The target is a DUF2314 domain-containing protein from Variovorax paradoxus: MHFELDDGEALHEEAPETFYIPPREQRANLQPGQLAKLVFRIEHDETVDVERMWVIVEEVTATGYVGSLNSQPVSTDELQIGALVPFGPEHIIQIYDDE

The starting nanobody, numbered sequentially: QVQLVETGGGLVQAGGSLRLSCVASGGLSLITFAGWFRQAPGKERDFVAGITIVLGSTYYQDSVKGRFTISRDNAKNTVYLQMNSLKPEDTAVYYCKAIFASSYGADGILVVWGRGTLVTVSS

Predicted structure:
Amino acid sequence: MHFELDDGEALHEEAPETFYIPPREQRANLQPGQLAKLVFRIEHDETVDVERMWVIVEEVTATGYVGSLNSQPVSTDELQIGALVPFGPEHIIQIYDDE
Amino acid sequence: QVQLVETGGGLVQAGGSLRLSCVASGGLSLITFAGWFRQAPGKERDFVAGITIVLGSTYYQDSVKGRFTISRDNAKNTVYLQMNSLKPEDTAVYYCKAIFASSYGADGILVVWGRGTLVTVSS
Repeated sequence: MHFELDDGEALHEEAPETFYIPPREQRANLQPGQLAKLVFRIEHDETVDVERMWVIVEEVTATGYVGSLNSQPVSTDELQIGALVPFGPEHIIQIYDDE
Repeated sequence: QVQLVETGGGLVQAGGSLRLSCVASGGLSLITFAGWFRQAPGKERDFVAGITIVLGSTYYQDSVKGRFTISRDNAKNTVYLQMNSLKPEDTAVYYCKAIFASSYGADGILVVWGRGTLVTVSS
């Protein structure tokens, strides 16, 4: 299974009036148990599918985070809930607000 | 109709111990994170301890490290908070939070809070 994460900061810079992401202060200061939405570019066989999926922060690292997948992809069974996903503040397009 | 129910709160002397339990009912989705938060009168709700399910990592607020231990029993859908060496400043309503995995894609997140259990630590 191979996937890449899209750079959400780059997506915002390309379309600042229509593609919004949380401020970097918020994206850089997540704690374990918070949910972040990432853009997965999933390559399998002869296709590439793009899915926006939630990950739970498992650990905070010196360069970002390690999360676990909290959404089941619709395009593949090869990536499952619980899969570990390294990511950084630049990959975050949304932070879950439980209020 | 998923519910979290905290138990184990009460009145205890400083230096004592309590064990809080958080039981999840409604049994639908896999818990992926569980945590304890507390709210003292006049203050905001603060993180106390958490446990991630995949890595099993535990996290503690600095003021409780070495005194509190979070653990879980997946067979019982229960998360525990063992609180030792209690201090008057630990007095608060303690809330359980759980996050459940969703099989319905990104929009199916389920975050649940319990109703809270009061812990009072007297000097």

Every structure and change in binding here is computed, not measured.

Q: The starting nanobody is our first template. Its Ser102 forms a backbone hydrogen bond with target Asn70, while its Gly105 grazes the target. With leucine in place of Ser102 and aspartate in place of Gly105, does it bind more or less avidly?

A: Apparently neither; predicted binding looks unchanged. Leu102 loses the bond, and Asp105 finds no steady partner.

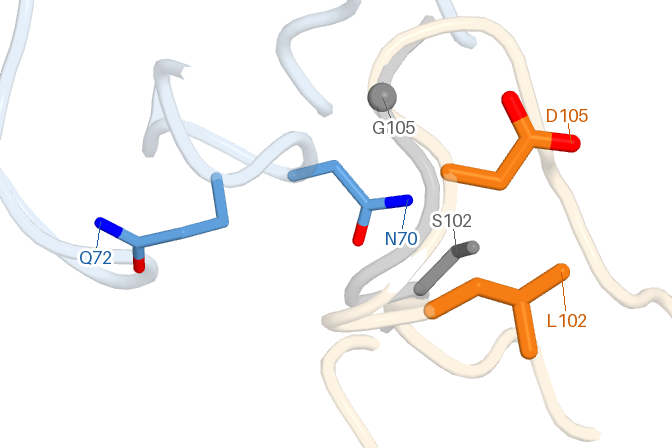
Leu102 and Asp105 near target Asn70 and Gln72, with old side chains gray, new ones orange and target residues blue. Only one of the repeated predictions is pictured each time, with dashes for its possible hydrogen bonds; the text goes by what most predictions agree on, which may be fewer bonds.

Q: Binder Ser102 and Ala106 hydrogen-bond to target Asn70 and Trp54, and Val111 rests on target Tyr96 and Asp98. What do arginine in place of Ser102, tryptophan in place of Ala106 and asparagine in place of Val111 do to affinity?

A: They reduce predicted affinity. Arg102 bonds to target Ser71 and Asn111 to target Asp98, but that may not repay two lost backbone bonds.

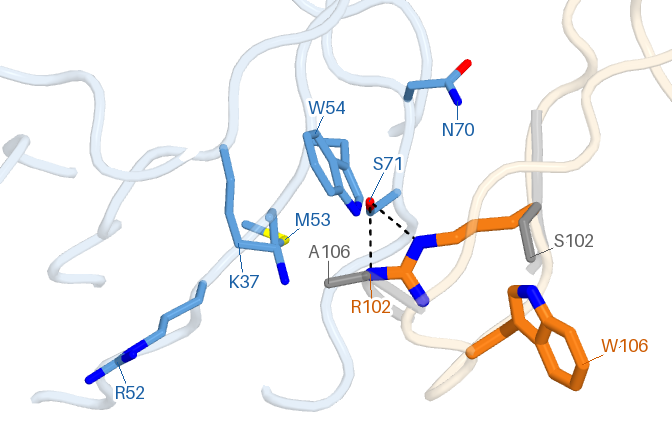
Arg102 and Trp106 near target Trp54, Asn70 and Ser71.

Q: Binder Tyr59 touches target Pro32 and bonds to the backbone of target Glu58; Ser57 and Gly105 make little contact. Is binding tighter or looser with histidine in place of Ser57, glutamine in place of Tyr59 and leucine in place of Gly105?

A: Neither, by prediction. His57 reaches target Glu59, perhaps offsetting the bond lost with Tyr59.

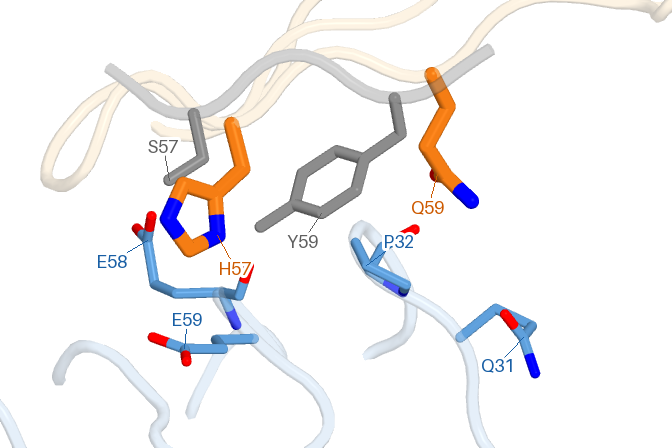
Gln59 and His57 near target Pro32, Glu58 and Glu59.

Q: Binder Ser57 and Ser103 only brush target Glu58 and Gln72, respectively. With threonine in place of Ser57 and tyrosine in place of Ser103, is binding more or less avid?

A: More avid, the prediction says, and this becomes the template. Thr57 stays peripheral, but Tyr103 lies against target Gln72 and Ile81. Its ring probably covers surface that serine cannot reach.

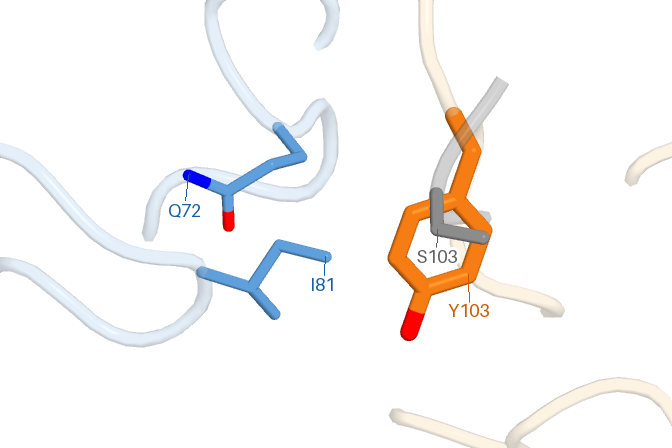
Tyrosine in place of Ser103, with target Gln72 and Ile81.

Q: Besides that Tyr103 contact, binder Leu110 meets target Leu35, Trp54 and Tyr96, and Val111 shares Tyr96. What happens to affinity with alanine in place of Tyr103, glutamine in place of Leu110 and proline in place of Val111?

A: It is predicted to fall. Pro111 keeps its contact, but Ala103 and Gln110 largely let go, so lost hydrophobic packing is a plausible cause.

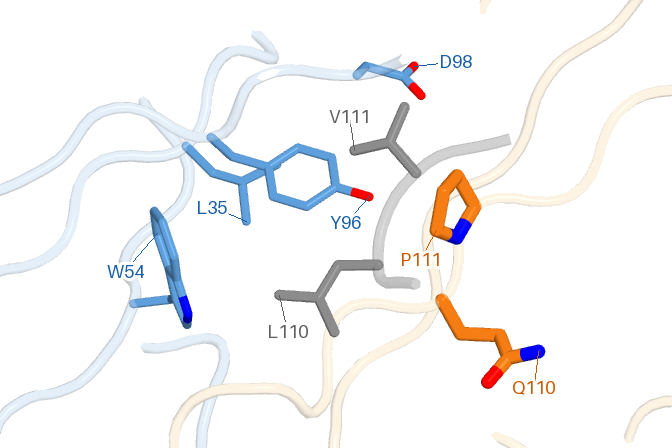
Pro111 and Gln110 near target Leu35, Trp54 and Tyr96.

Q: Binder Ala101 skims target Asn70 and Ile81, Gly105 has no steady partner, and Val111 touches target Tyr96. Do leucine in place of Ala101, serine in place of Gly105 and isoleucine in place of Val111 tighten or loosen binding?

A: They loosen it in the model. Leu101 packs against target Ile81 and Ile111 adds target Asp98, yet binder Phe100 and Ser102 lose their backbone bonds to target Asn70. The extra bulk may displace this loop, CDR3.

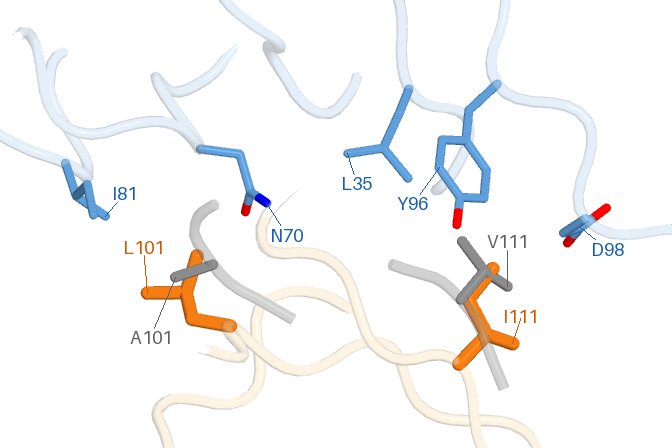
Ile111 and Leu101 near target Asn70, Ile81, Tyr96 and Asp98.

Q: Binder Ser102 pairs its backbone with target Asn70 and Gln72, while Leu110 covers target Leu35, Trp54 and Tyr96. With asparagine in place of Ser102 and glutamate in place of Leu110, is binding more or less avid?

A: Predicted binding looks unchanged. Asn102 keeps the pairing, and Glu110 leaves the patch. New backbone bonds elsewhere may compensate.

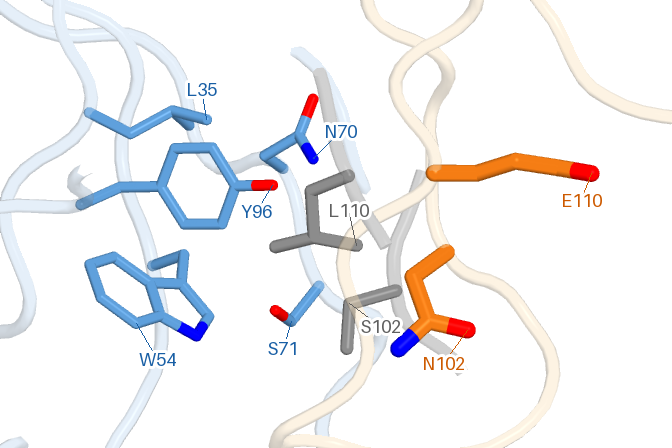
Asn102 and Glu110 near target Trp54, Asn70 and Tyr96.

Q: Binder Val54 hardly reaches target Ile81 and Gly82, Ile109 grazes target Tyr96, and Ser102 holds its backbone pairing. What do lysine in place of Val54, asparagine in place of Ser102 and valine in place of Ile109 do to affinity?

A: They raise predicted affinity, giving a new template. Lys54 lies along target Glu58, Ser68, Gly82 and Leu84, Val109 settles onto target Leu35, Trp54 and Tyr96, and Asn102 stays paired. Lysine may suit the acidic Glu58, and the smaller valine may seat better, but neither is tested alone.

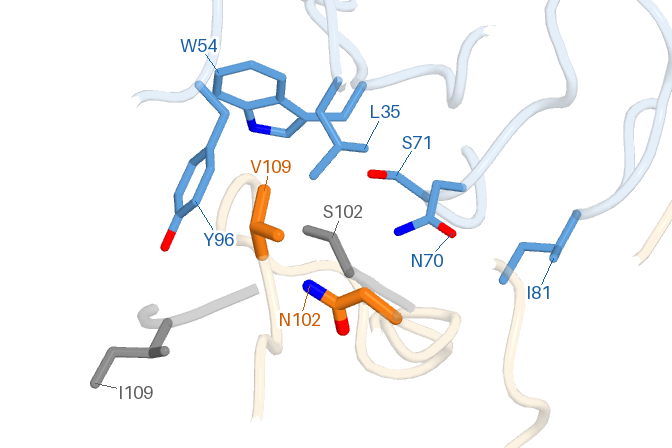
Asn102 and Val109 near target Leu35, Trp54, Asn70 and Tyr96.

Q: Binder Ile53 brushes target Glu58, and Gly108 brushes target Trp54 and Ser71. Is binding tighter or looser with valine in place of Ile53 and tyrosine in place of Gly108?

A: Neither; it is expected to be about the same. Both new side chains remain at the margins of the interface.

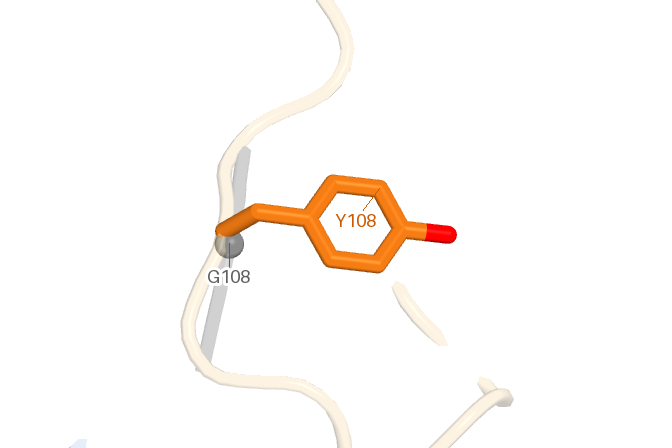
Tyrosine in place of Gly108, with no target residue close enough to draw.

Q: Binder Ile99 sits on target Leu35 and Ile56, Tyr103 sits on target Ile81, and Gly105 skims target Gln72 and Val74. With alanine in place of Ile99, leucine in place of Tyr103 and histidine in place of Gly105, is binding more or less avid?

A: Less avid, as modelled, and the binder shifts position. His105 engages target Gln72 and Val74, but Ala99 and Leu103 scarcely reach their partners. Shrinking two hydrophobic contacts probably outweighs the gain.

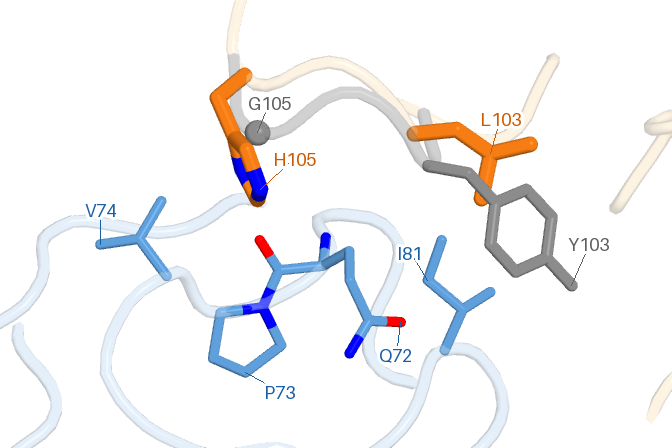
His105 and Leu103 near target Gln72, Val74 and Ile81.

Q: The backbone of binder Asp107 bonds to target Trp54, while its neighbors make only glancing contact. What do serine in place of Ala106, asparagine in place of Asp107 and valine in place of Gly108 do to affinity?

A: They leave computed affinity alone. Asn107 bonds to the backbone of target Arg52 instead, perhaps an even trade, and the other two find no partner.

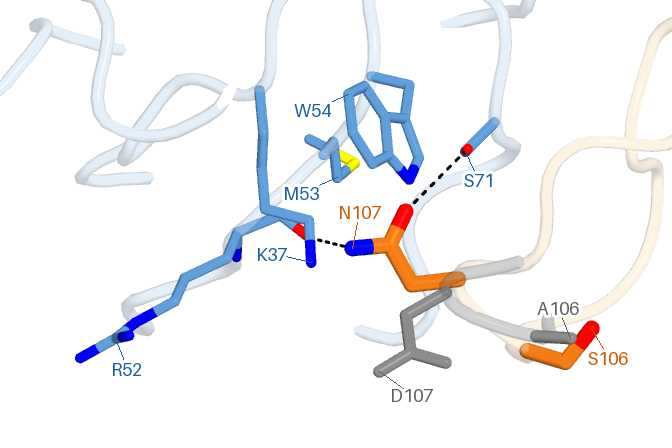
Asn107 and Ser106 near target Lys37, Arg52 and Trp54.

Q: Binder Thr32 touches target Ile56 and bonds to target Asn70; Lys54 and Val109 hold the patches around target Glu58 and Trp54. Do histidine in place of Thr32, valine in place of Lys54 and isoleucine in place of Val109 tighten or loosen binding?

A: They are predicted to loosen it. His32 bonds to target Ser68 and Asn70, and both reverted residues keep their packing, so contacts explain little. Losing the backbone bond at 54, and the contacts of binder Thr52 and Thr57 with target Pro32, may contribute.

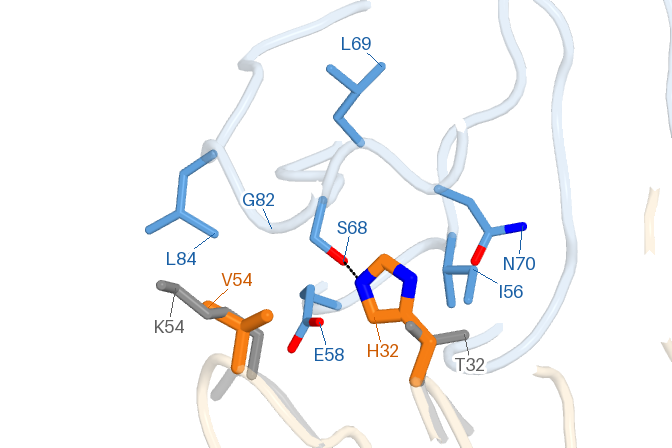
Val54 and His32 near target Glu58, Ser68 and Asn70.

Q: Binder Phe33 rests on target Gly33, and Ala106 grazes target Ser71. With tyrosine in place of Phe33 and glycine in place of Ala106, is binding more or less avid?

A: More avid, by prediction, and both mutations join the template. Their own contacts change little, but binder Asp107 gains a salt bridge to target Lys37. A flexible glycine next door might help it get there.

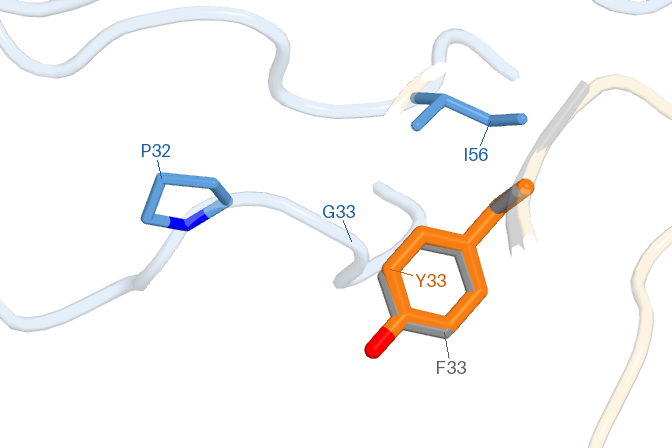
Tyrosine in place of Phe33, with target Pro32, Gly33 and Ile56.

Q: Binder Ile53 skims target Glu58, while Lys54 spans target Glu58, Ser68, Gly82 and Leu84. What do methionine in place of Ile53 and valine in place of Lys54 do to affinity?

A: They reduce it in the model. Met53 stays peripheral and Val54 touches the same residues, even adding a backbone bond. Both designs that remove Lys54 fare worse, suggesting that its charge matters.

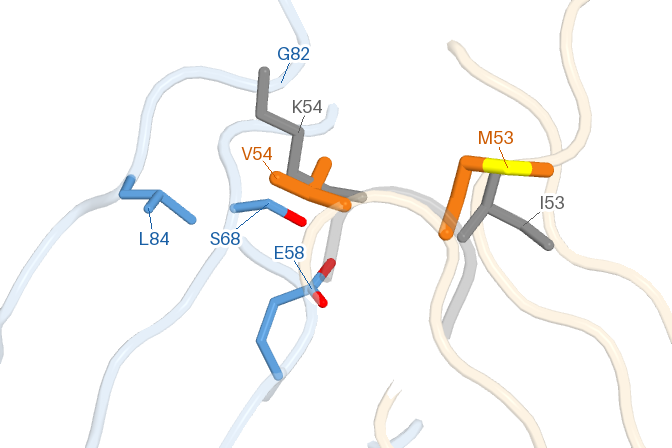
Val54 and Met53 near target Glu58, Ser68, Gly82 and Leu84.

Q: Binder Asp107 pairs with target Lys37, and Val111 leans on target Tyr96. Is binding tighter or looser with glutamine in place of Asp107 and tyrosine in place of Val111?

A: Looser, the prediction says. Gln107 keeps a backbone bond to target Trp54 and Tyr111 still meets Tyr96, but the salt bridge is gone. The lost charge, the larger ring or both could be responsible.

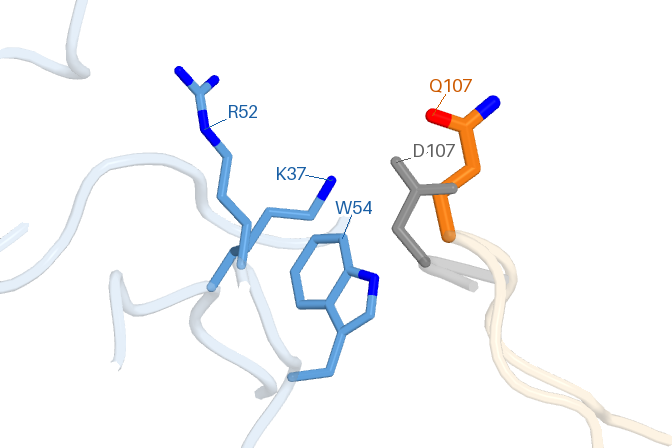
Glutamine in place of Asp107, with target Lys37, Arg52 and Trp54.

Q: Binder Thr52 touches target Pro32 and bonds to target Glu58, Ile53 makes little contact, and Asn102 pairs with target Asn70 and Gln72. With serine in place of Thr52, leucine in place of Ile53 and tyrosine in place of Asn102, is binding more or less avid?

A: More avid, as computed, so these mutations are kept. Ser52 and Tyr102 preserve the hydrogen bonds, and Leu53 has no steady contact. Binder Tyr33, Tyr59 and Tyr103 gain contacts while Lys54 and Leu55 lose some, so the benefit may be indirect.

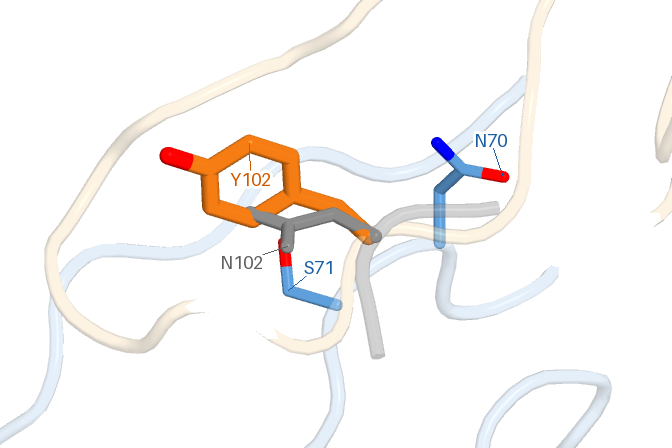
Tyrosine in place of Asn102, with target Asn70 and Ser71.

That design is the best overall, predicted to bind far better than the start: QVQLVETGGGLVQAGGSLRLSCVASGGLSLITYAGWFRQAPGKERDFVAGISLKLGTTYYQDSVKGRFTISRDNAKNTVYLQMNSLKPEDTAVYYCKAIFAYYYGGDGVLVVWGRGTLVTVSS

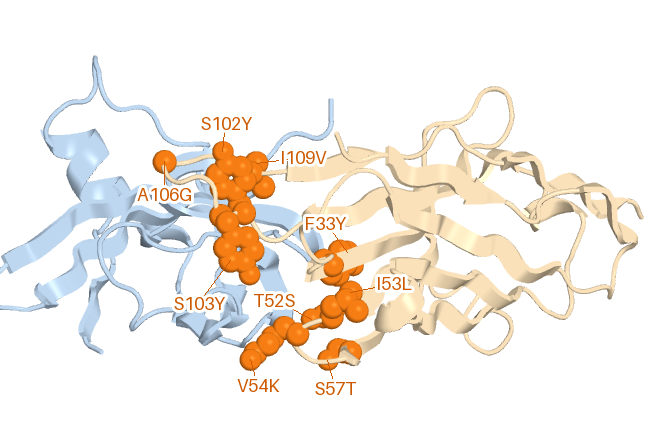
The final complex, with the target pale blue, the binder pale orange and mutated side chains as orange spheres.

What does this target want? The predictions favor a CDR3 that combines hydrophobic packing with backbone hydrogen bonds. Aliphatic Ile99, Val109 and Val111 cover target Leu35, Trp54, Ile56 and Tyr96, while aromatic Tyr103 covers target Gln72 and Ile81. Binder positions 100 and 102 hold target Asn70 through the backbone, and serine, asparagine and tyrosine at 102 all preserve that pairing.

They also favor complementary charges: binder Asp107, Lys97 and Arg45 opposite target Lys37, Asp98 and Glu99, plus lysine at binder position 54. Small hydroxyl side chains at binder positions 32 and 52 bond to target Asn70 and Glu58, and tyrosines at 33 and 59 cover the surface around target Pro32 and Gly33.

Since the mutations come in groups, the cautions are inferences: avoid shrinking binder residues 99 and 103, crowding 101, replacing Val111, or removing the charges at 54 and 107.